Designing a minibinder for a GNAT family N-acetyltransferase

The target is a GNAT family N-acetyltransferase: MALRPLNSAERALLEHLLSAEFDGAAELRAQLDRTEVVGPWAPGSVSVDLRVDEPGRHTGPSRLAPVGAAVLDEDGEYIGELLLWTDDAGRTLSALEYAWVTDDMPTVLPPVEHIWLV

The starting minibinder is: LPNLDFDRYSDEELIDFGLEVMTEAKRRVGVLSQRAVAEVIQERLPEVTLDDGLVWFAEFQQRFPAVAREVALQ

Modelled complex:
């Protein structure tokens, strides 16, 4: 339950997702150095809640950042999607979701090279 | 379903509920988001937390992966 910094896999995926061209991406990317992981969504899950260490309360509505990221396996088959959740009307990172469709829940994030930005 | 206990329901009951909440979640956000599913579950079961919904759906996907995959790919 202790907050932790982003690990290298999480950092790489977030930087990749935030390299997409959408309004606010640069501002979100600037948060990465002060972003902490609150915890996984379920035991063993790679989907995590995030908290950005800054003063003030972030109580605005949650929404998906407008970046789509299909995850493909080594054969090019769709196995899931990466989703980036934000608070404060898109201004604050709040979760990284891996929405998997494989038979088993993944326990590691996909490598960046398996991700297609849409 | 009146609660989230998998052992209280048949596979058919669990799949029917899962299809309802997955279909609505996908309608809302355009992809089969586990968080969106958990939000729909919470609306259906007012005593359930968002975290309870996330855990339930992760388990649902492990029990019925083909059902979840079909909705995700539609």
């Amino acid at each position: 339950m202790a907050l932790r910094p982003l690990n290298s896999a999480e950092r790489a995926l977030l930087e990749h997702l935030l390299s997409a061209e959408f309004d606010g991406a640069a501002e979100l990317r600037a948060q990465l150095d002060r972003t902490e992981v609150v915890g996984p969504w379920a035991p063993g899950s790679v989907s995590v809640d995030l908290r950005v260490d800054e003063p003030g309360r972030h109580t605005g509505p949650s929404r998906l950042a407008p970046v789509g990221a299909a995850v493909l396996d080594e054969d090019g088959e769709y196995i899931g999607e990466l989703l980036l959740w934000t608070d404060d009307a898109g201004r604050t990172l709040s979760a990284l979701e891996y929405a998997w469709v494989t038979d088993d829940m993944p326990t590691v994030l996909p490598p960046v090279e398996h991700i297609w930005l849409v | 379903l009146p609660n989230l206990d998998f052992d209280r329901y048949s596979d058919e009951e669990l799949i029917d509920f899962g299809l309802e909440v997955m279909t609505e979640a996908k309608r809302r956000v355009g992809v089969l988001s586990q968080r969106a599913v958990a939000e729909v579950i919470q609306e259906r079961l007012p005593e359930v937390t968002l975290d309870d919904g996330l855990v339930w759906f992760a388990e649902f996907q492990q029990r019925f992966p083909a059902v979840a995959r079909e909705v995700a790919l539609q």

All the structures here come from a model, and each effect on binding is predicted from them rather than measured.

1. The first design is S33L+V55I. The binder's Ser33, in a loop, hydrogen bonds to the target's Glu97, and its Val55, in helix 3, rests against target Ala42. Predicted affinity decreases sharply, so the start remains the running best. The model finds no reliable placement for this binder. Leucine cannot make serine's side-chain hydrogen bond, a plausible cause, though the larger isoleucine may also contribute.

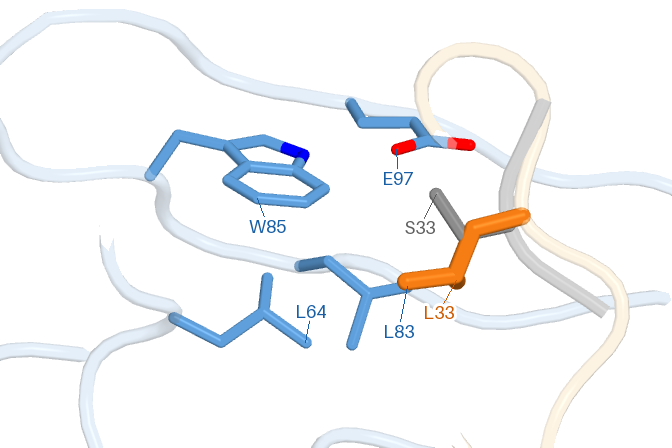
S33L is shown with the old side chain in gray, the new one in orange, and target Leu64, Leu83, Trp85 and Glu97 in blue. Throughout, dashed lines are the polar contacts of just the one model drawn; the text follows the consensus of the predictions, so the two can differ.

2. Q34F+R35V changes neighbors in helix 2 that both touch target Trp41. Gln34 also makes a backbone hydrogen bond to target Glu97, while Arg35 lies against target Trp85 and hydrogen bonds to Ser62. This is expected to be a far weaker binder and is dropped. No dependable complex emerges. Long, flexible side chains may fit around the tryptophans better than a rigid ring and a short branch.

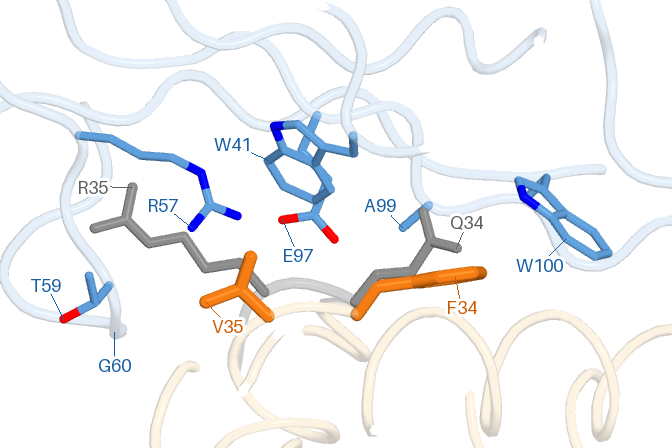
Q34F+R35V appears with target residues including Trp41, Glu97, Ala99 and Trp100.

3. V29Y+R69Y introduces two tyrosines. Val29, in helix 1, touches target Leu64. Arg69, in helix 4, hydrogen bonds to the target's Val101 backbone and forms a salt bridge with its Asp103. Predicted affinity is about the same, and the running best stands. Tyr29 reaches target Trp85 as well as Leu64, while Tyr69 leans on Val101 without arginine's polar links. Binder Gln34 also picks up target Ala99 and Trp100, so gains and losses may cancel.

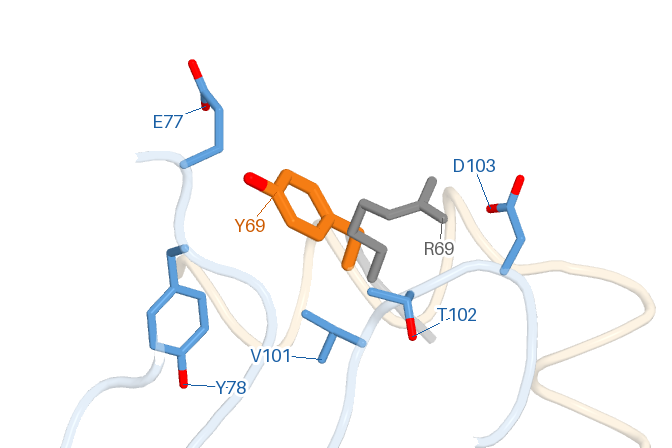
R69Y is shown near target Tyr78, Val101 and Asp103.

4. R35V+P65A replaces Arg35, which meets target Trp41, Trp85 and Ser62, and Pro65, which sits in helix 4 against target Asp103. The pair is predicted to diminish binding greatly and is discarded. The binder's position is too uncertain to read contacts from. Valine at 35 is shared with design 2, making it a suspect, although neither design isolates it.

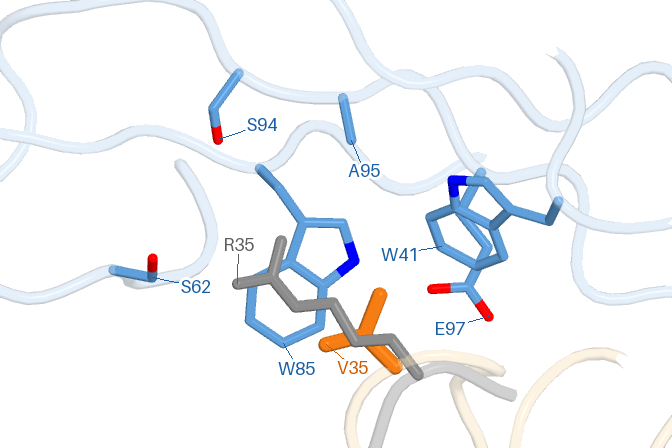
R35V is laid onto the earlier design's pose beside target Trp41, Ser62 and Trp85.

5. R35K alone swaps the arginine touching target Trp41, Trp85 and Ser62 for another long, positive residue. It performs about level with the running best in silico and is not kept. Lys35 still lies against both tryptophans but loses the hydrogen bond to Ser62. That bond therefore seems dispensable when a long, charged chain remains against the aromatic rings.

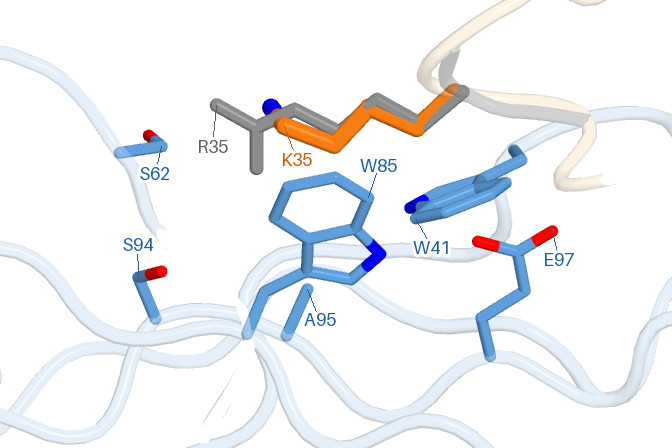
R35K is shown among target Trp41, Ser62, Trp85 and Glu97.

6. G18A+A38G adds a methyl group in helix 1 and removes one in helix 2, at positions with no consistent contact with the target. Predicted affinity hardly moves, and neither replacement is retained. The new residues also stay out of the interface. Alanine generally stabilizes a helix more than glycine does, so any effects on the fold may offset each other.

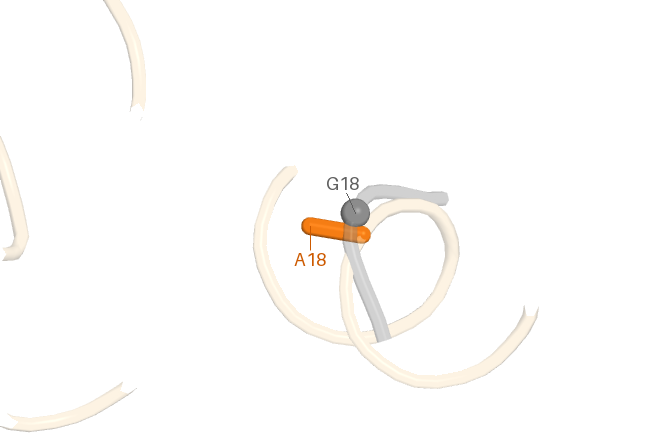
G18A is shown with no target residue near enough to draw.

7. V31R puts a charge at a loop position where valine touches target Leu83. Binding is predicted to stay much the same, leaving the start as the running best. Arg31 keeps Leu83 and adds packing and a salt bridge with target Glu81. Elsewhere, binder Gln34 and Ala58 gain contact with target Trp100, while binder Ala72 loses target Val101. The salt bridge may only repay the cost of drawing its charges out of water.

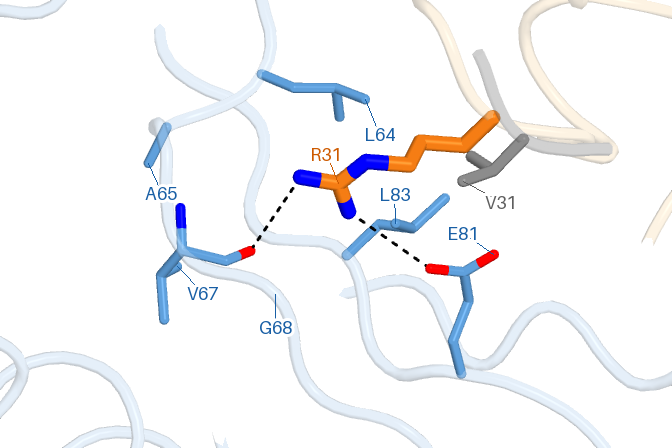
V31R appears beside target Leu64, Glu81 and Leu83.

8. R69N shortens the helix 4 residue that bonds to the target's Val101 backbone and Asp103. This is expected to be a comparable binder and is not adopted. Asn69 gives up the salt bridge but touches Val101 and hydrogen bonds to the backbone of both Val101 and target Thr102. Binder Gln61 loses its bond to the target's Trp100 backbone. One polar network appears to substitute for another.

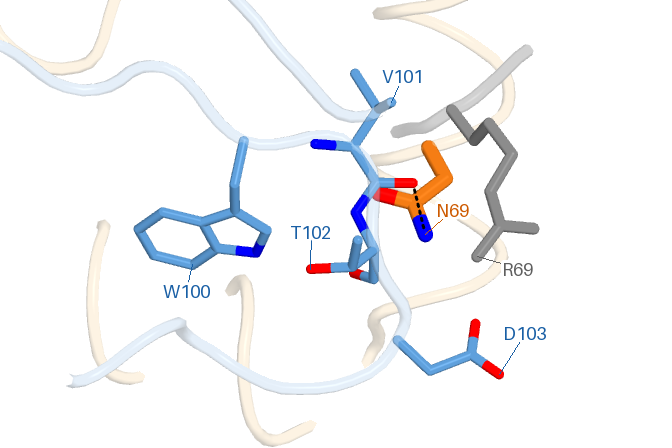
R69N is shown with target Trp100, Val101, Thr102 and Asp103.

9. V29I+R35K enlarges the valine beside target Leu64 and again replaces the arginine at target Trp41, Trp85 and Ser62. Predicted affinity increases, and this becomes the running best. Ile29 now touches Trp85 in place of Leu64, and Lys35 holds both tryptophans. Since R35K alone makes little difference, isoleucine's longer hydrophobic reach is the likelier explanation, though the replacements could cooperate.

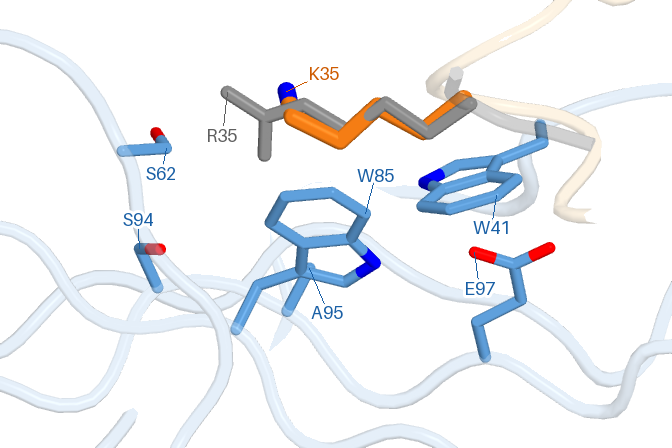
The R35K replacement is drawn with target Trp41, Ser62 and Trp85.

10. Q62V replaces a helix 3 glutamine that, in the new running best, rests on target Met105. Predicted affinity is essentially unchanged, so glutamine stays. Val62 only grazes target Asp103 and Met105, which suggests that the original packing contributes little in this design.

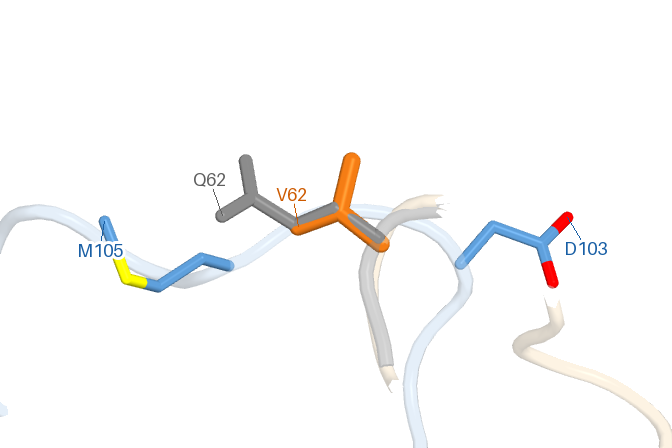
Q62V is shown next to target Asp103 and Met105.

11. I29T puts a smaller, polar residue where isoleucine meets target Trp85. The design underperforms the running best in silico, and Ile29 is retained. Thr29 touches target Leu64 but no longer reaches Trp85. Threonine is branched like isoleucine, but its shorter reach and its hydroxyl probably suit this hydrophobic patch less well.

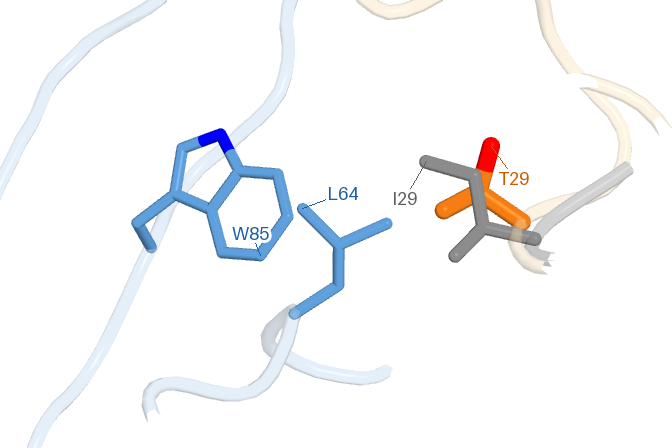
I29T appears with target Leu64 and Trp85.

12. V31Y places an aromatic ring in the loop, where valine now touches target Glu81 and Leu83. It is predicted to boost binding and joins Ile29 and Lys35 in the running best. Tyr31 keeps those neighbors and extends to target Leu64. The broad ring likely covers more of the nonpolar surface offered by the leucines.

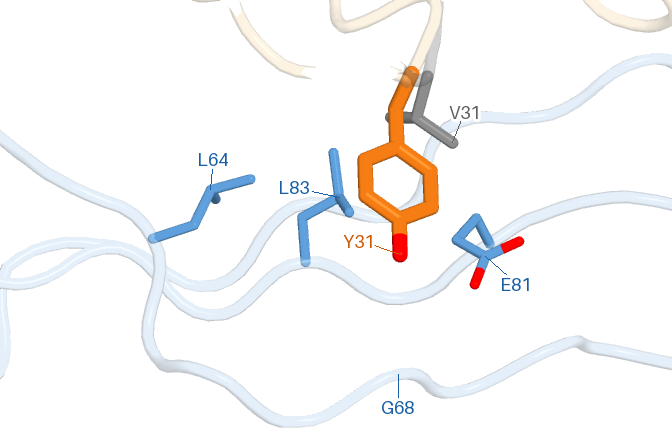
V31Y is shown beside target Leu64, Gly68, Glu81 and Leu83.

13. I29V restores the starting residue at a position where isoleucine now touches both target Leu64 and Trp85. This is expected to be a weaker binder, so isoleucine stays. Val29 retains only Leu64, and new contacts from binder Gln34 to target Trp100 and binder Ala72 to target Val101 do not compensate. Together with design 11, this suggests that reaching Trp85 matters, since even a nonpolar shorter residue falls behind.

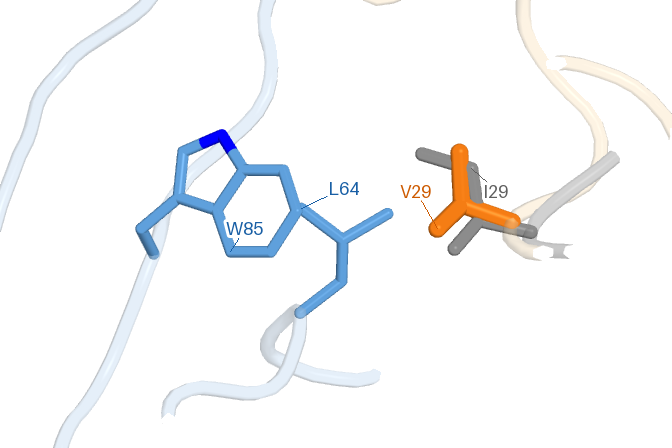
I29V is drawn alongside target Leu64 and Trp85.

14. Y31R+A58Y replaces the tyrosine on target Leu64, Glu81 and Leu83, along with a helix 3 alanine that just brushes target Ala42 and Trp100. Predicted affinity decreases, and the pair is set aside. Arg31 forms a salt bridge with Glu81 but loses Leu64. Tyr58 contacts target Ala42, Ser45, Trp100 and Met105, hydrogen bonding to Ser45. However, binder Gln34 and Val55 come away from target Trp41 and Ala42, respectively, so the bulky ring may be displacing its neighbors.

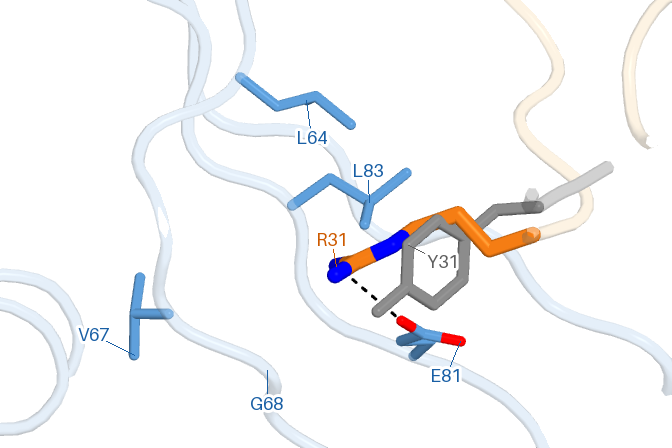
Y31R is shown with target Leu64, Val67, Glu81 and Leu83.

15. Y31R+Q61K changes the same tyrosine on target Leu64, Glu81 and Leu83, plus Gln61 in helix 3, which lies against target Trp100 and hydrogen bonds to its backbone. The design outperforms the running best in silico and takes its place. Arg31 makes the Glu81 salt bridge and this time keeps both leucines. Lys61 preserves glutamine's contacts. Extra positive charge may suit this acidic surface, but neither replacement is tested alone in this background, so the credit belongs to the pair.

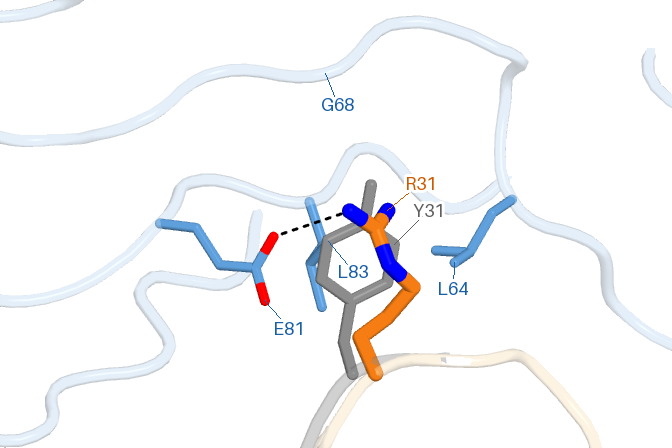
Y31R appears among target Leu64, Gly68, Glu81 and Leu83.

16. L54I+R69K makes two conservative replacements. Leu54, in helix 3, touches target Trp41, while Arg69 rests on target Val101, bonds to its backbone and pairs with Asp103. This is expected to be a much weaker binder and is dropped. Ile54 still meets Trp41, but Lys69 keeps only the Val101 packing, and binder Gln34 and Val55 lose target Trp41 and Ala42. The missing polar links could be responsible, as could isoleucine's branching close to the helix backbone.

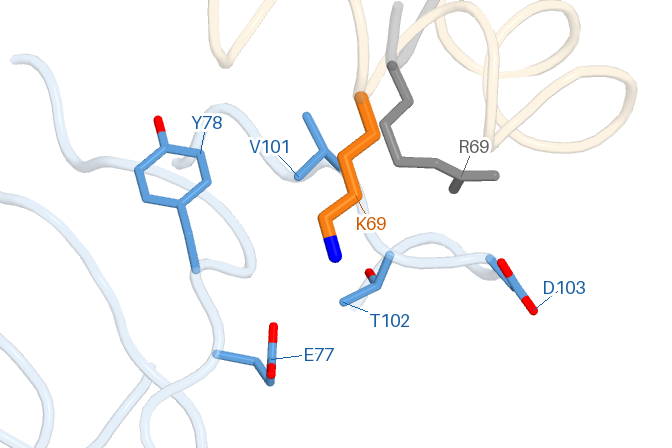
R69K is shown near target Tyr78, Val101, Thr102 and Asp103.

17. K35F+Q62G replaces the lysine on target Trp41 and Trp85, and the glutamine that now hydrogen bonds to the target's Met105 backbone. Predicted affinity decreases steeply, and the running best holds. Phe35 touches both tryptophans, while Gly62 loses the bond and scarcely reaches target Asp103. The binder shifts, parting its Gln34 from Trp41 and its Val55 from target Ala42. A rigid, uncharged ring at 35, a helix loosened by glycine, or both may be to blame.

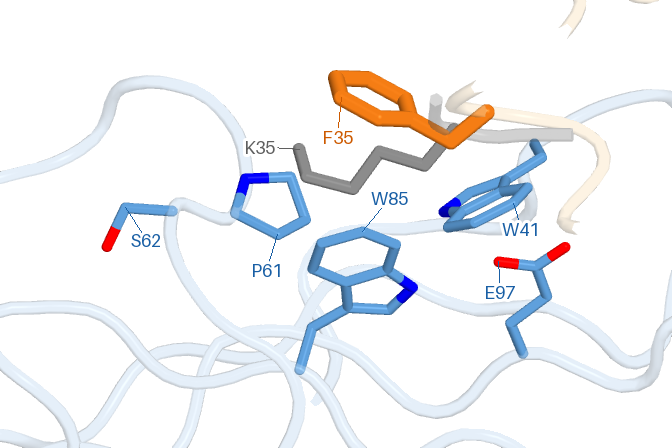
K35F is drawn with target Trp41, Ser62, Trp85 and Glu97.

18. K61M+R69H replaces two positive residues. Lys61 and Arg69 lie against target Trp100 and Val101, respectively, and bond to their backbones, with Arg69 also pairing with target Asp103. The change is predicted to diminish binding greatly and is not kept. Met61 retains its packing without the hydrogen bond, and His69 retains its Val101 contacts without the salt bridge. Binder Val55 and Leu73 also lose target Ala42 and Tyr78. Design 8 tolerates losing the same polar links, so reduced overall charge or the lost packing may matter more.

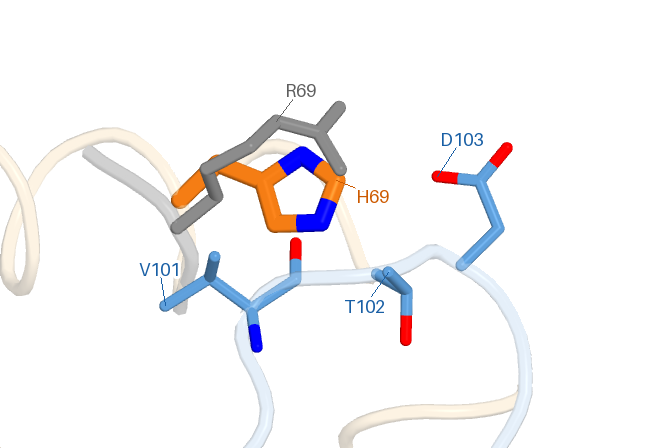
R69H appears beside target Val101, Thr102 and Asp103.

The overall best is design 15, which carries V29I+V31R+R35K+Q61K. Its interface is modelled with confidence, and it is expected to be a far stronger binder than the start.

Its sequence is: LPNLDFDRYSDEELIDFGLEVMTEAKRRIGRLSQKAVAEVIQERLPEVTLDDGLVWFAEFKQRFPAVAREVALQ

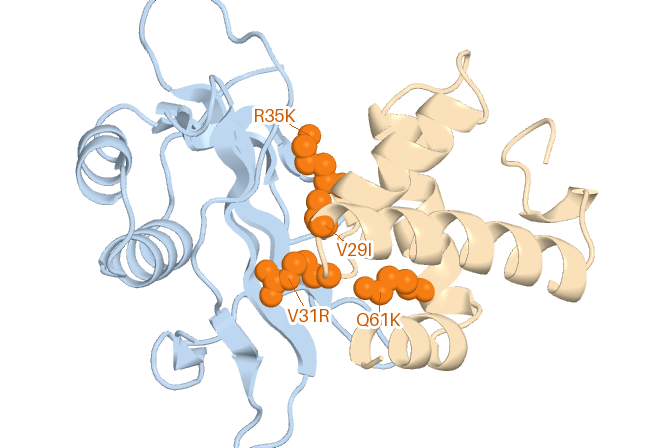
The whole final complex shows the target in pale blue and the binder in pale orange, with side chains that differ from the start as orange spheres.

For this target, the predictions favor a binder that covers the hydrophobic patch of Leu64, Leu83 and Trp85 and brings positive charge toward the nearby acids. Binder position 29 prefers isoleucine, which reaches target Trp85, to valine or threonine. Position 31 benefits from a side chain that spans both target leucines: tyrosine, or arginine in combination with Lys61. A salt bridge to target Glu81 does not by itself ensure a gain. Position 35 accepts arginine or lysine against target Trp41 and Trp85.

Along the target's stretch from Glu97 to Asp103, the favored design keeps hydrogen bonds from binder Ser33, the Gln34 backbone, Lys61 and Arg69. Position 69 has some latitude, since asparagine is tolerated in the starting background. Binder Leu54, Val55, Pro65 and Leu73 supply packing against target Trp41, Ala42, Asp103 and Tyr78, respectively.

The predictions argue against shrinking position 29. With less certainty, because these replacements come in pairs, they also disfavor leucine at 33, phenylalanine at 34, valine or phenylalanine at 35, a bulky ring at 58, and removing the charges at 61 and 69 together. Several designs with lower predicted affinity lift binder Val55 off target Ala42, often also parting binder Gln34 from target Trp41, so new contacts look most useful when they leave that packing in place.